# Substitutions in a nanobody against a bacterial isoleucine patch protein

The target was a bacterial carbonic anhydrase or acetyltransferase of the isoleucine patch superfamily: MMRYQGKIPRLGEGVFVAPGARVIGAVRIGRDSSVFYNSVVRGDVNEITIGRRTNIQDNCTLHVTSSHRLTVGDGVTVGHNVVLHGCTVGNNVLVGMGAVVLDGVVIEDDSIVAAGSLVPPGKHYPAGSLIMGSPATAVRAVREEEKEQNRSAATHYLTTKENHLAELFSGADLNRGDRRGSG

The starting binder was a nanobody (VHH) of 123 residues: QVQLQESGGGLVQAGSSLRLACAATGSSISTLAVGWYRQAPGKQRGMVAIIDADGKTEYADSVKGRFTISRDNAKNTVYLQMNSLKPEDTATYYCHAFPSSPEELMENGKYYWGQGTQVTVSS

Backbone model:
């Protein structure tokens, strides 16, 4: 974690921040959320708020502009290699790997952004939208079973982050070179 | 890898019918959702009809009751039956195949567009 111009990240109970992840400046992260390997959450020119039980998977970039803060709700899954830039993401949203979500976008609760989608600035998607393409469009409503699957994906990451934390406490990070000969 | 080819477009009079076909080659599309989209000159591309892998359908309000989407997985083909055609149905019609399940939407960004077929409805 890193201070920037007097602003310090605030992490809730049970938040996991993986090796190589960078959390910088005006960032709040709610209980049981996770930021996985090599992801960058940089609240330097504006604030970033991440809710509870939200997972930010590997190699993500979360950033802001002076006029657009970033808000991510509760129970959100942000897949590998996603860019969230100056947008608002509601609760129980799934953002598929490699998606790019740009400034001023609003994605309301229970939505899905399909893998690899490019969501252009300023678009607003109501609750339960399936958003797909480059440039992205709403292609249909999200189904009830898909909303349940979003919920299950986020819940699964609660277990996943605890398992990674336990492995790191056991010294599984072999690249650190700080292993001692004592068990 | 999937390649989509639309056919069945043409010039027709108002009130006529046309049947569009979207034939896929390379791999089966039976596990994908398939939609028809249309774009008139000066307009944005818009959804017309979608059929998912399990056969559920959705239609734009402007075509409900006139258009029917169907799939024949044995022929790896999706059809759009267009009845009671109107001049405002004039557009280029595109076929789009995309992942149907949340797991695929999360991890599989493979989606395919055809090159389009022209439908022109004269009054």

The target site combined a hydrophobic surface, including L94, M97, I112, L130 and M132, with the arginines R140 and R143 and a helix bearing E146, Q149 and N150. From the binder's CDR2, I50 rested against target R140, while D52 and K56 formed salt bridges with target R143 and E145, respectively. Binder F98, P102, L105, M106, E107 and Y111, all in CDR3, supplied the other main contacts.

None of these binders was made or assayed, so all structures and binding effects are computed predictions. Each mutant was built from and compared with the template, meaning the best design up to that point.

## E58->Y

Introducing E58->Y into the binder decreased its predicted affinity for the target. This CDR2 glutamate had only grazed target R140 and A141, and the mutant could not be placed on the target with confidence. A negative charge may have suited the nearby arginines better than a bulky ring, but such slight contacts did not establish a cause. The starting design remained the template.

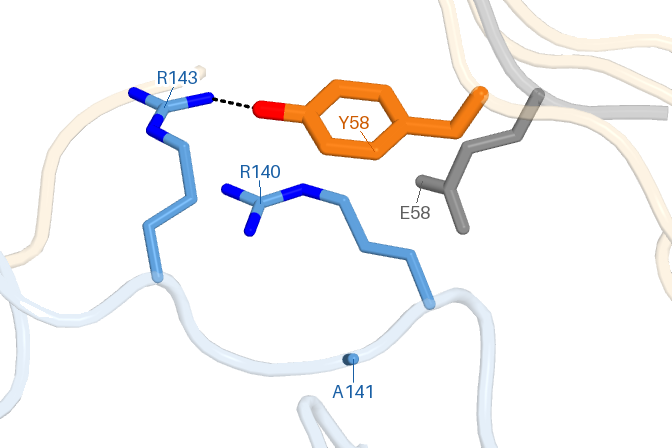
E58->Y is shown with the old side chain in gray, the new one in orange, and target R140, A141 and R143 in blue. Dashes in these pictures mark polar contacts in a single prediction; the text goes by what most predictions agree on, which may be fewer bonds.

## D52->E

Once D52->E was in place, the binder was predicted to hold the target far more tightly. The CDR2 aspartate had formed a salt bridge with target R143. Glutamate kept that bridge, lay against the same arginine and also paired with target R140. Its extra methylene probably gave the same charge a better reach, showing how much a conservative substitution can matter. This mutant became the template.

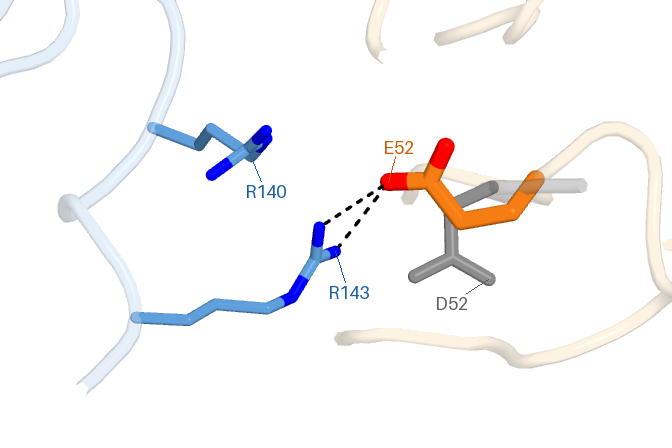
D52->E is shown beside target R140 and R143.

## P102->Y

Computed binding strength for the P102->Y mutant was far higher than for the template. Proline at this CDR3 position had leaned only on target Q149. Tyrosine reached target L94 and I112 as well as E146, Q149 and N150 in the helix. It also made hydrogen bonds to the backbone of target Q149 and N150 and to the N150 side chain.

The large ring seemed to fill space between the hydrophobic surface and the helix. Although binder E52 lost its salt bridge with target R140, Y102 was carried forward in the new template.

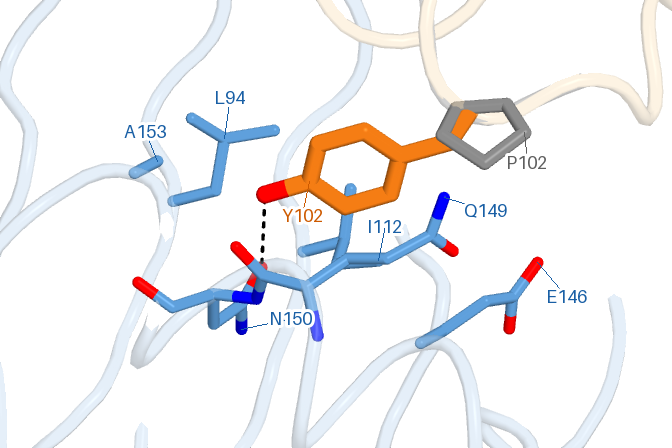
P102->Y is shown among target L94, I112, E146, Q149, N150 and A153.

## L105->G

Here L105->G was examined, and modelled binding was greatly diminished. The CDR3 leucine had nestled against target I112 and L130, while its backbone hydrogen-bonded to that of target A115. No reliable pose emerged for the mutant. Glycine presumably left the hydrophobic surface uncovered and may also have loosened the loop, so the template kept L105.

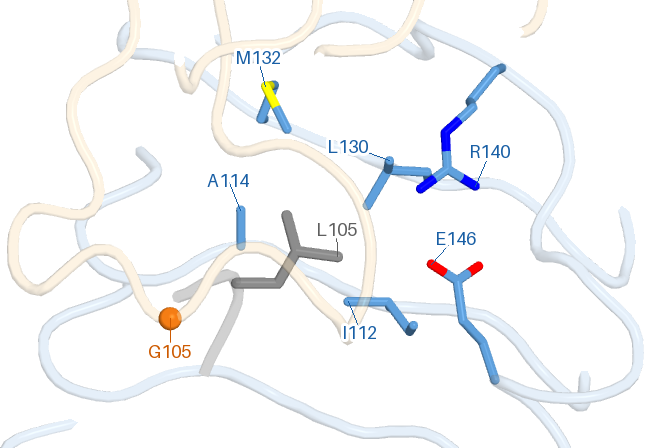
L105->G is laid onto the template's pose, with target I112, A114, L130, M132, R140 and E146.

## Y102->F

The Y102->F mutant was set against the template, and its predicted binding was about the same. Phenylalanine still met target L94, I112, Q149 and N150, but gave up the tyrosine's hydrogen bonds and its contact with target E146. Elsewhere in CDR3, binder S100 gained a hydrogen bond to target R140.

This suggested that the ring mattered more than the hydroxyl, although the new bond may have offset a loss. The template retained Y102.

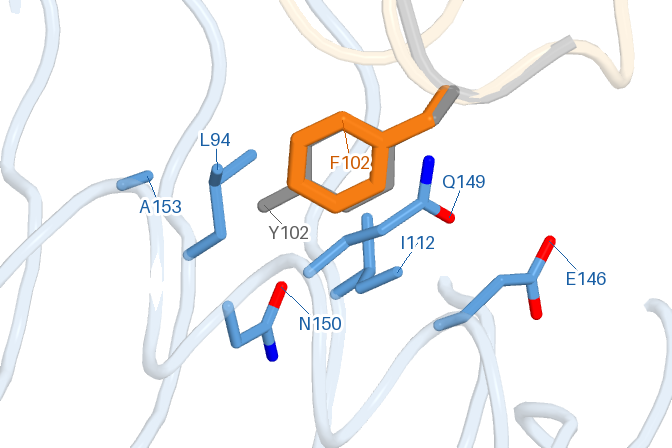
Y102->F is shown with target L94, I112, E146, Q149, N150 and A153.

## Y111->Q

With Y111->Q engineered into the binder, the target was expected to find it an essentially unchanged partner. In the template, this CDR3 tyrosine lay against target M132 and G133 and hydrogen-bonded to the backbone of target S134. Glutamine kept only the M132 contact.

Meanwhile, binder E52 regained its bridge to target R140 and pressed against target R143, which also paired with binder E58. Gains and losses may have balanced, or the ring may have contributed little. The substitution was not kept.

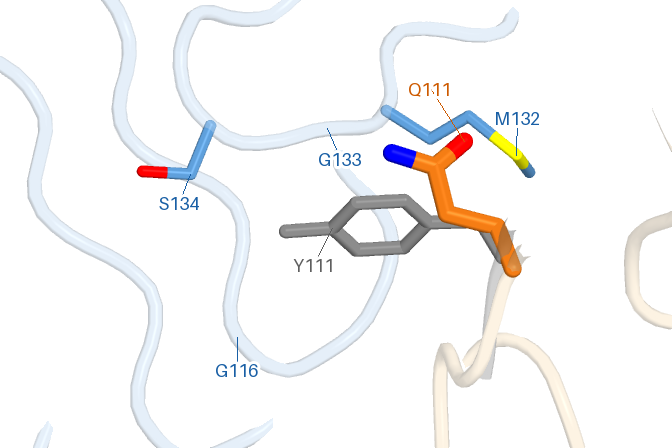
Y111->Q is shown near target G116, M132, G133 and S134.

## G109->A

Introducing G109->A left the binder's predicted affinity about where it was. The CDR3 glycine had scarcely reached target A115, whereas alanine made contact with both A114 and A115. There was apparently room for a methyl group, but the added contact brought no clear benefit, and G109 stayed.

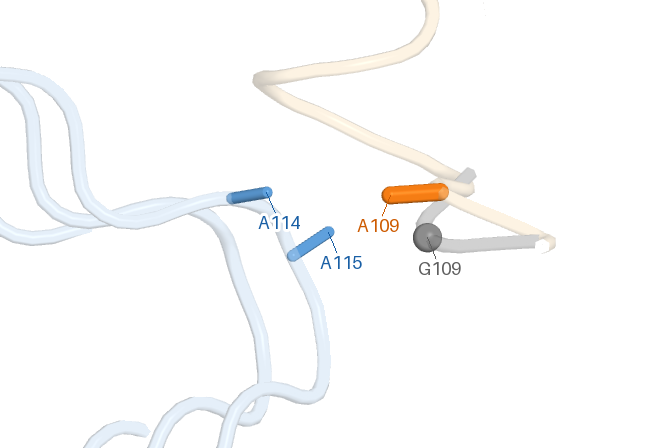
G109->A is shown next to target A114 and A115.

## Y102->V

Once it carried Y102->V, the binder held the target more loosely in the prediction. Valine touched target E146 and Q149 but fell short of L94, I112 and N150, and it made none of the tyrosine's hydrogen bonds. Binder M106 gained contact with target T77, while binder Y111 lost its bond to the target S134 backbone.

Since phenylalanine had been tolerated, a hydrophobic side chain here seemed also to need the reach of an aromatic ring, which valine and proline lack. The template was unchanged.

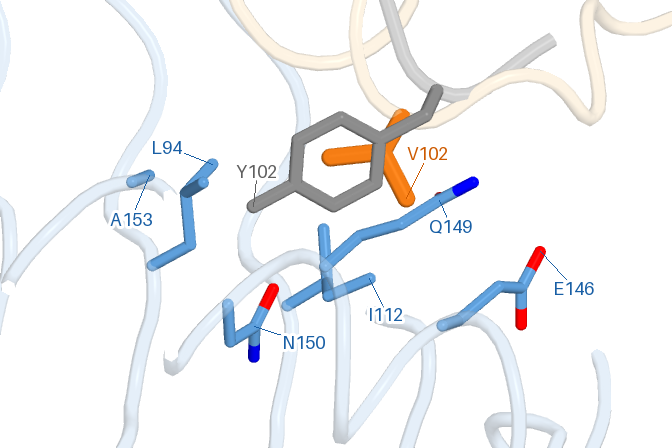
Y102->V is shown among target L94, I112, E146, Q149, N150 and A153.

## Y111->D

Predicted binding strength for the Y111->D mutant was higher than for the template. Like glutamine, aspartate kept contact with target M132 and gave up G133 and S134. The gains lay elsewhere in CDR3: binder S100 formed backbone and side-chain hydrogen bonds to target R140, and the backbone of binder G109 bonded to that of target A115.

Removing the ring was unlikely to be the whole explanation, because glutamine had brought no improvement. The shorter, charged aspartate may have let the loop settle more favorably, though it formed no salt bridge itself. D111 joined E52 and Y102 in the template.

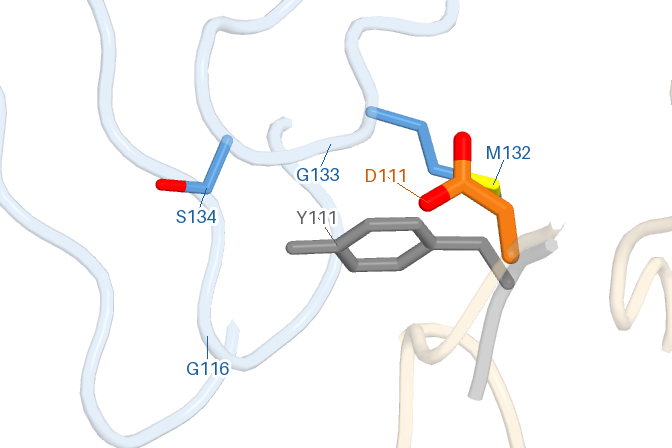
Y111->D is shown with target G116, M132, G133 and S134.

## G109->N

When G109->N was examined, computed binding was diminished. Asparagine touched target A115 and hydrogen-bonded to its backbone, but the glycine's backbone-to-backbone bond with that residue disappeared. Binder F98 also gained contact with target V139.

Alanine had been tolerated on the earlier template, so glycine did not appear indispensable. More plausibly, the larger side chain disturbed the close approach of the main chains. The mutant was set aside.

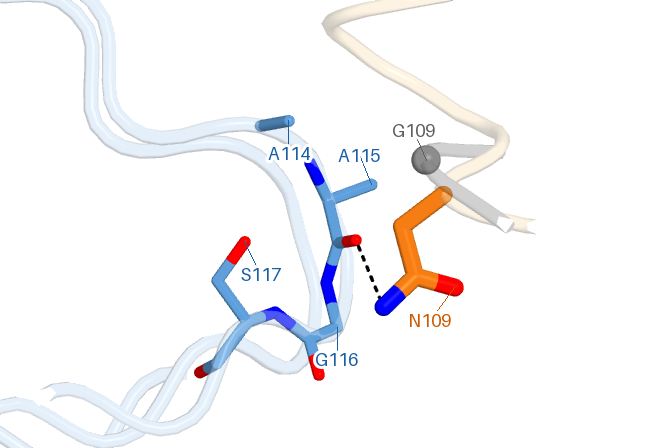
G109->N is shown alongside target A114, A115, G116 and S117.

## S100->M

Set against the template, the S100->M mutant was far inferior in predicted binding. The CDR3 serine had held target R140 through backbone and side-chain hydrogen bonds. Methionine lost these and merely brushed target R140 and E146. A long, nonpolar side chain was probably a poor match for these charged surroundings, and S100 was retained.

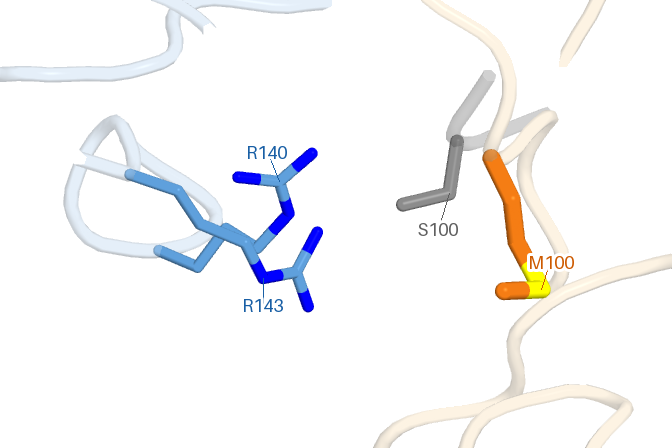
S100->M is shown beside target R140 and R143.

## E107->M

With E107->M engineered in, the binder was predicted to be much the same partner for the target. Both glutamate and methionine at this CDR3 position rested on target M97. The charge seemed unnecessary for that contact, and a more hydrophobic side chain offered no evident advantage. The template kept E107.

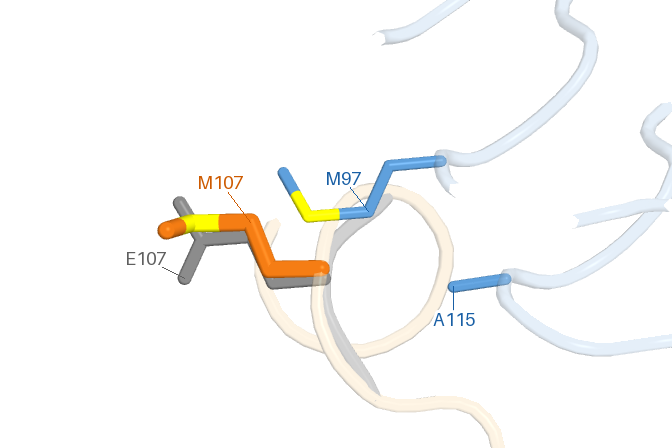
E107->M is shown with target M97 and A115.

## S100->Q

Introducing S100->Q decreased the binder's computed affinity. Although glutamine can form hydrogen bonds, it did not reproduce those between serine and target R140, and it only skimmed target R140, R143 and E146.

The penalty was smaller than with methionine, so polarity may have helped. Together, these mutants suggested that serine's short length mattered too, and it stayed in the template.

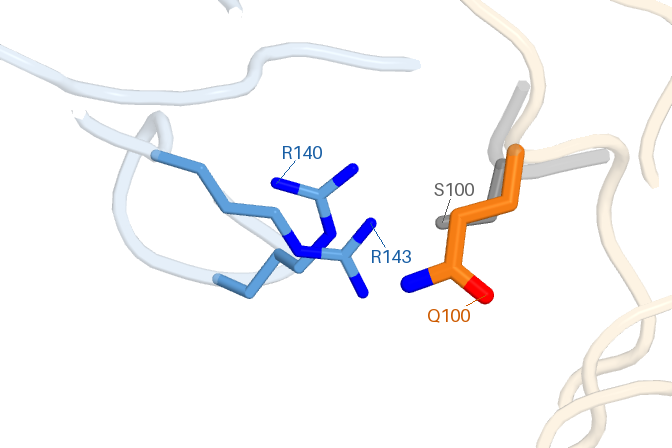
S100->Q is shown near target R140 and R143.

## E107->A

Once E107->A was made, the binder was expected to hold the target much as before. Even alanine preserved the contact that glutamate had made with target M97. Taken with the methionine result, this implied that the atoms nearest the backbone were sufficient here. The substitution was not carried forward.

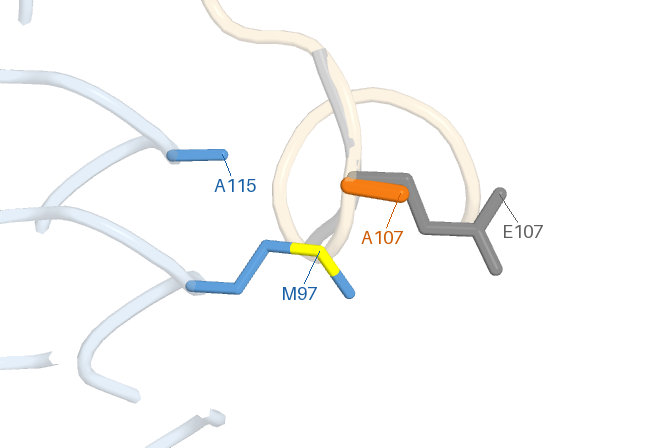
E107->A is shown next to target M97 and A115.

## L105->K

Modelled binding strength for the L105->K mutant was roughly level with the template. Lysine preserved the leucine's contacts with target I112 and L130 and its backbone bond to target A115. It added a salt bridge with target E146 but brought a positive charge close to target R140. Binder S100 lost its hydrogen bonds to that arginine, while binder E52 gained a bridge to it and contact with target R143.

The hydrocarbon stem of lysine apparently stood in for leucine as glycine could not, and the polar changes may have cancelled out. The template kept L105.

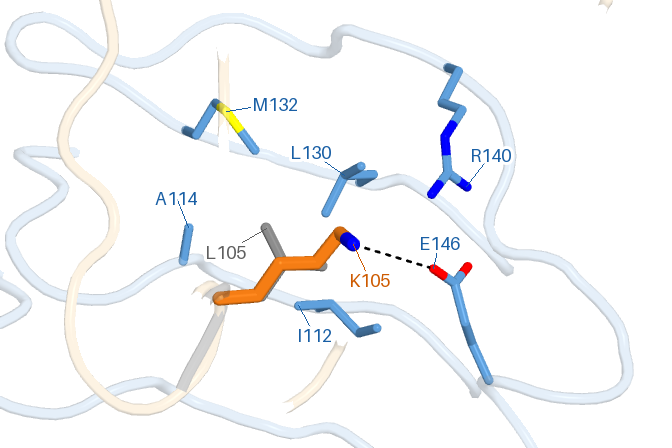
L105->K is shown among target I112, A114, L130, M132, R140 and E146.

## The resulting design: D52->E/P102->Y/Y111->D

The best design overall carried D52->E/P102->Y/Y111->D: QVQLQESGGGLVQAGSSLRLACAATGSSISTLAVGWYRQAPGKQRGMVAIIEADGKTEYADSVKGRFTISRDNAKNTVYLQMNSLKPEDTATYYCHAFPSSYEELMENGKDYWGQGTQVTVSS

Its predicted binding was far stronger than that of the starting nanobody, and its interface was modelled with confidence.

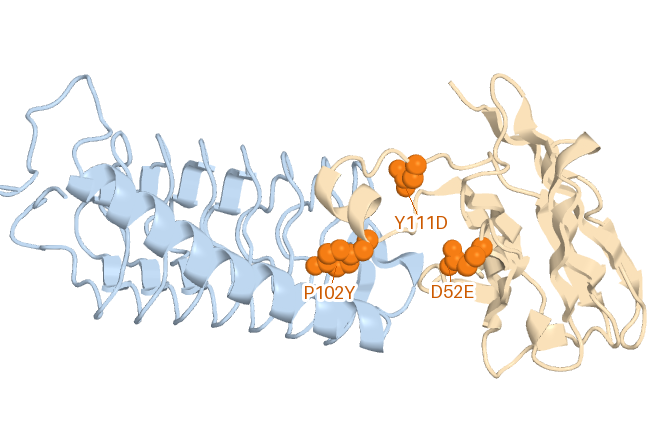
The whole final complex is shown with the target in pale blue, the binder in pale orange and the side chains changed by D52->E/P102->Y/Y111->D as orange spheres.

## What this target wants from a binder

The predictions favored a CDR3 that covered the target's hydrophobic surface. Binder position 102 did best with tyrosine or phenylalanine, spanning from target L94 and I112 to the helix. Position 105 called for enough hydrocarbon to meet target I112 and L130, which leucine or lysine supplied. Binder M106 also lay on target L94, binder F98 and P99 on target M132, and binder H96 and framework Y37 on target V139, but these positions were never varied.

Near target R140 and R143, the predictions favored glutamates at binder positions 52 and 58 and a small, hydrogen-bonding serine at 100. Aspartate was the best residue tried at binder position 111, probably through its effect on the loop. Glycine or alanine suited position 109, while 107 accepted glutamate, methionine and alanine alike.

The binder substitutions to avoid, according to the predictions, were tyrosine at 58, long side chains at 100, compact ones at 102, glycine at 105 and asparagine at 109.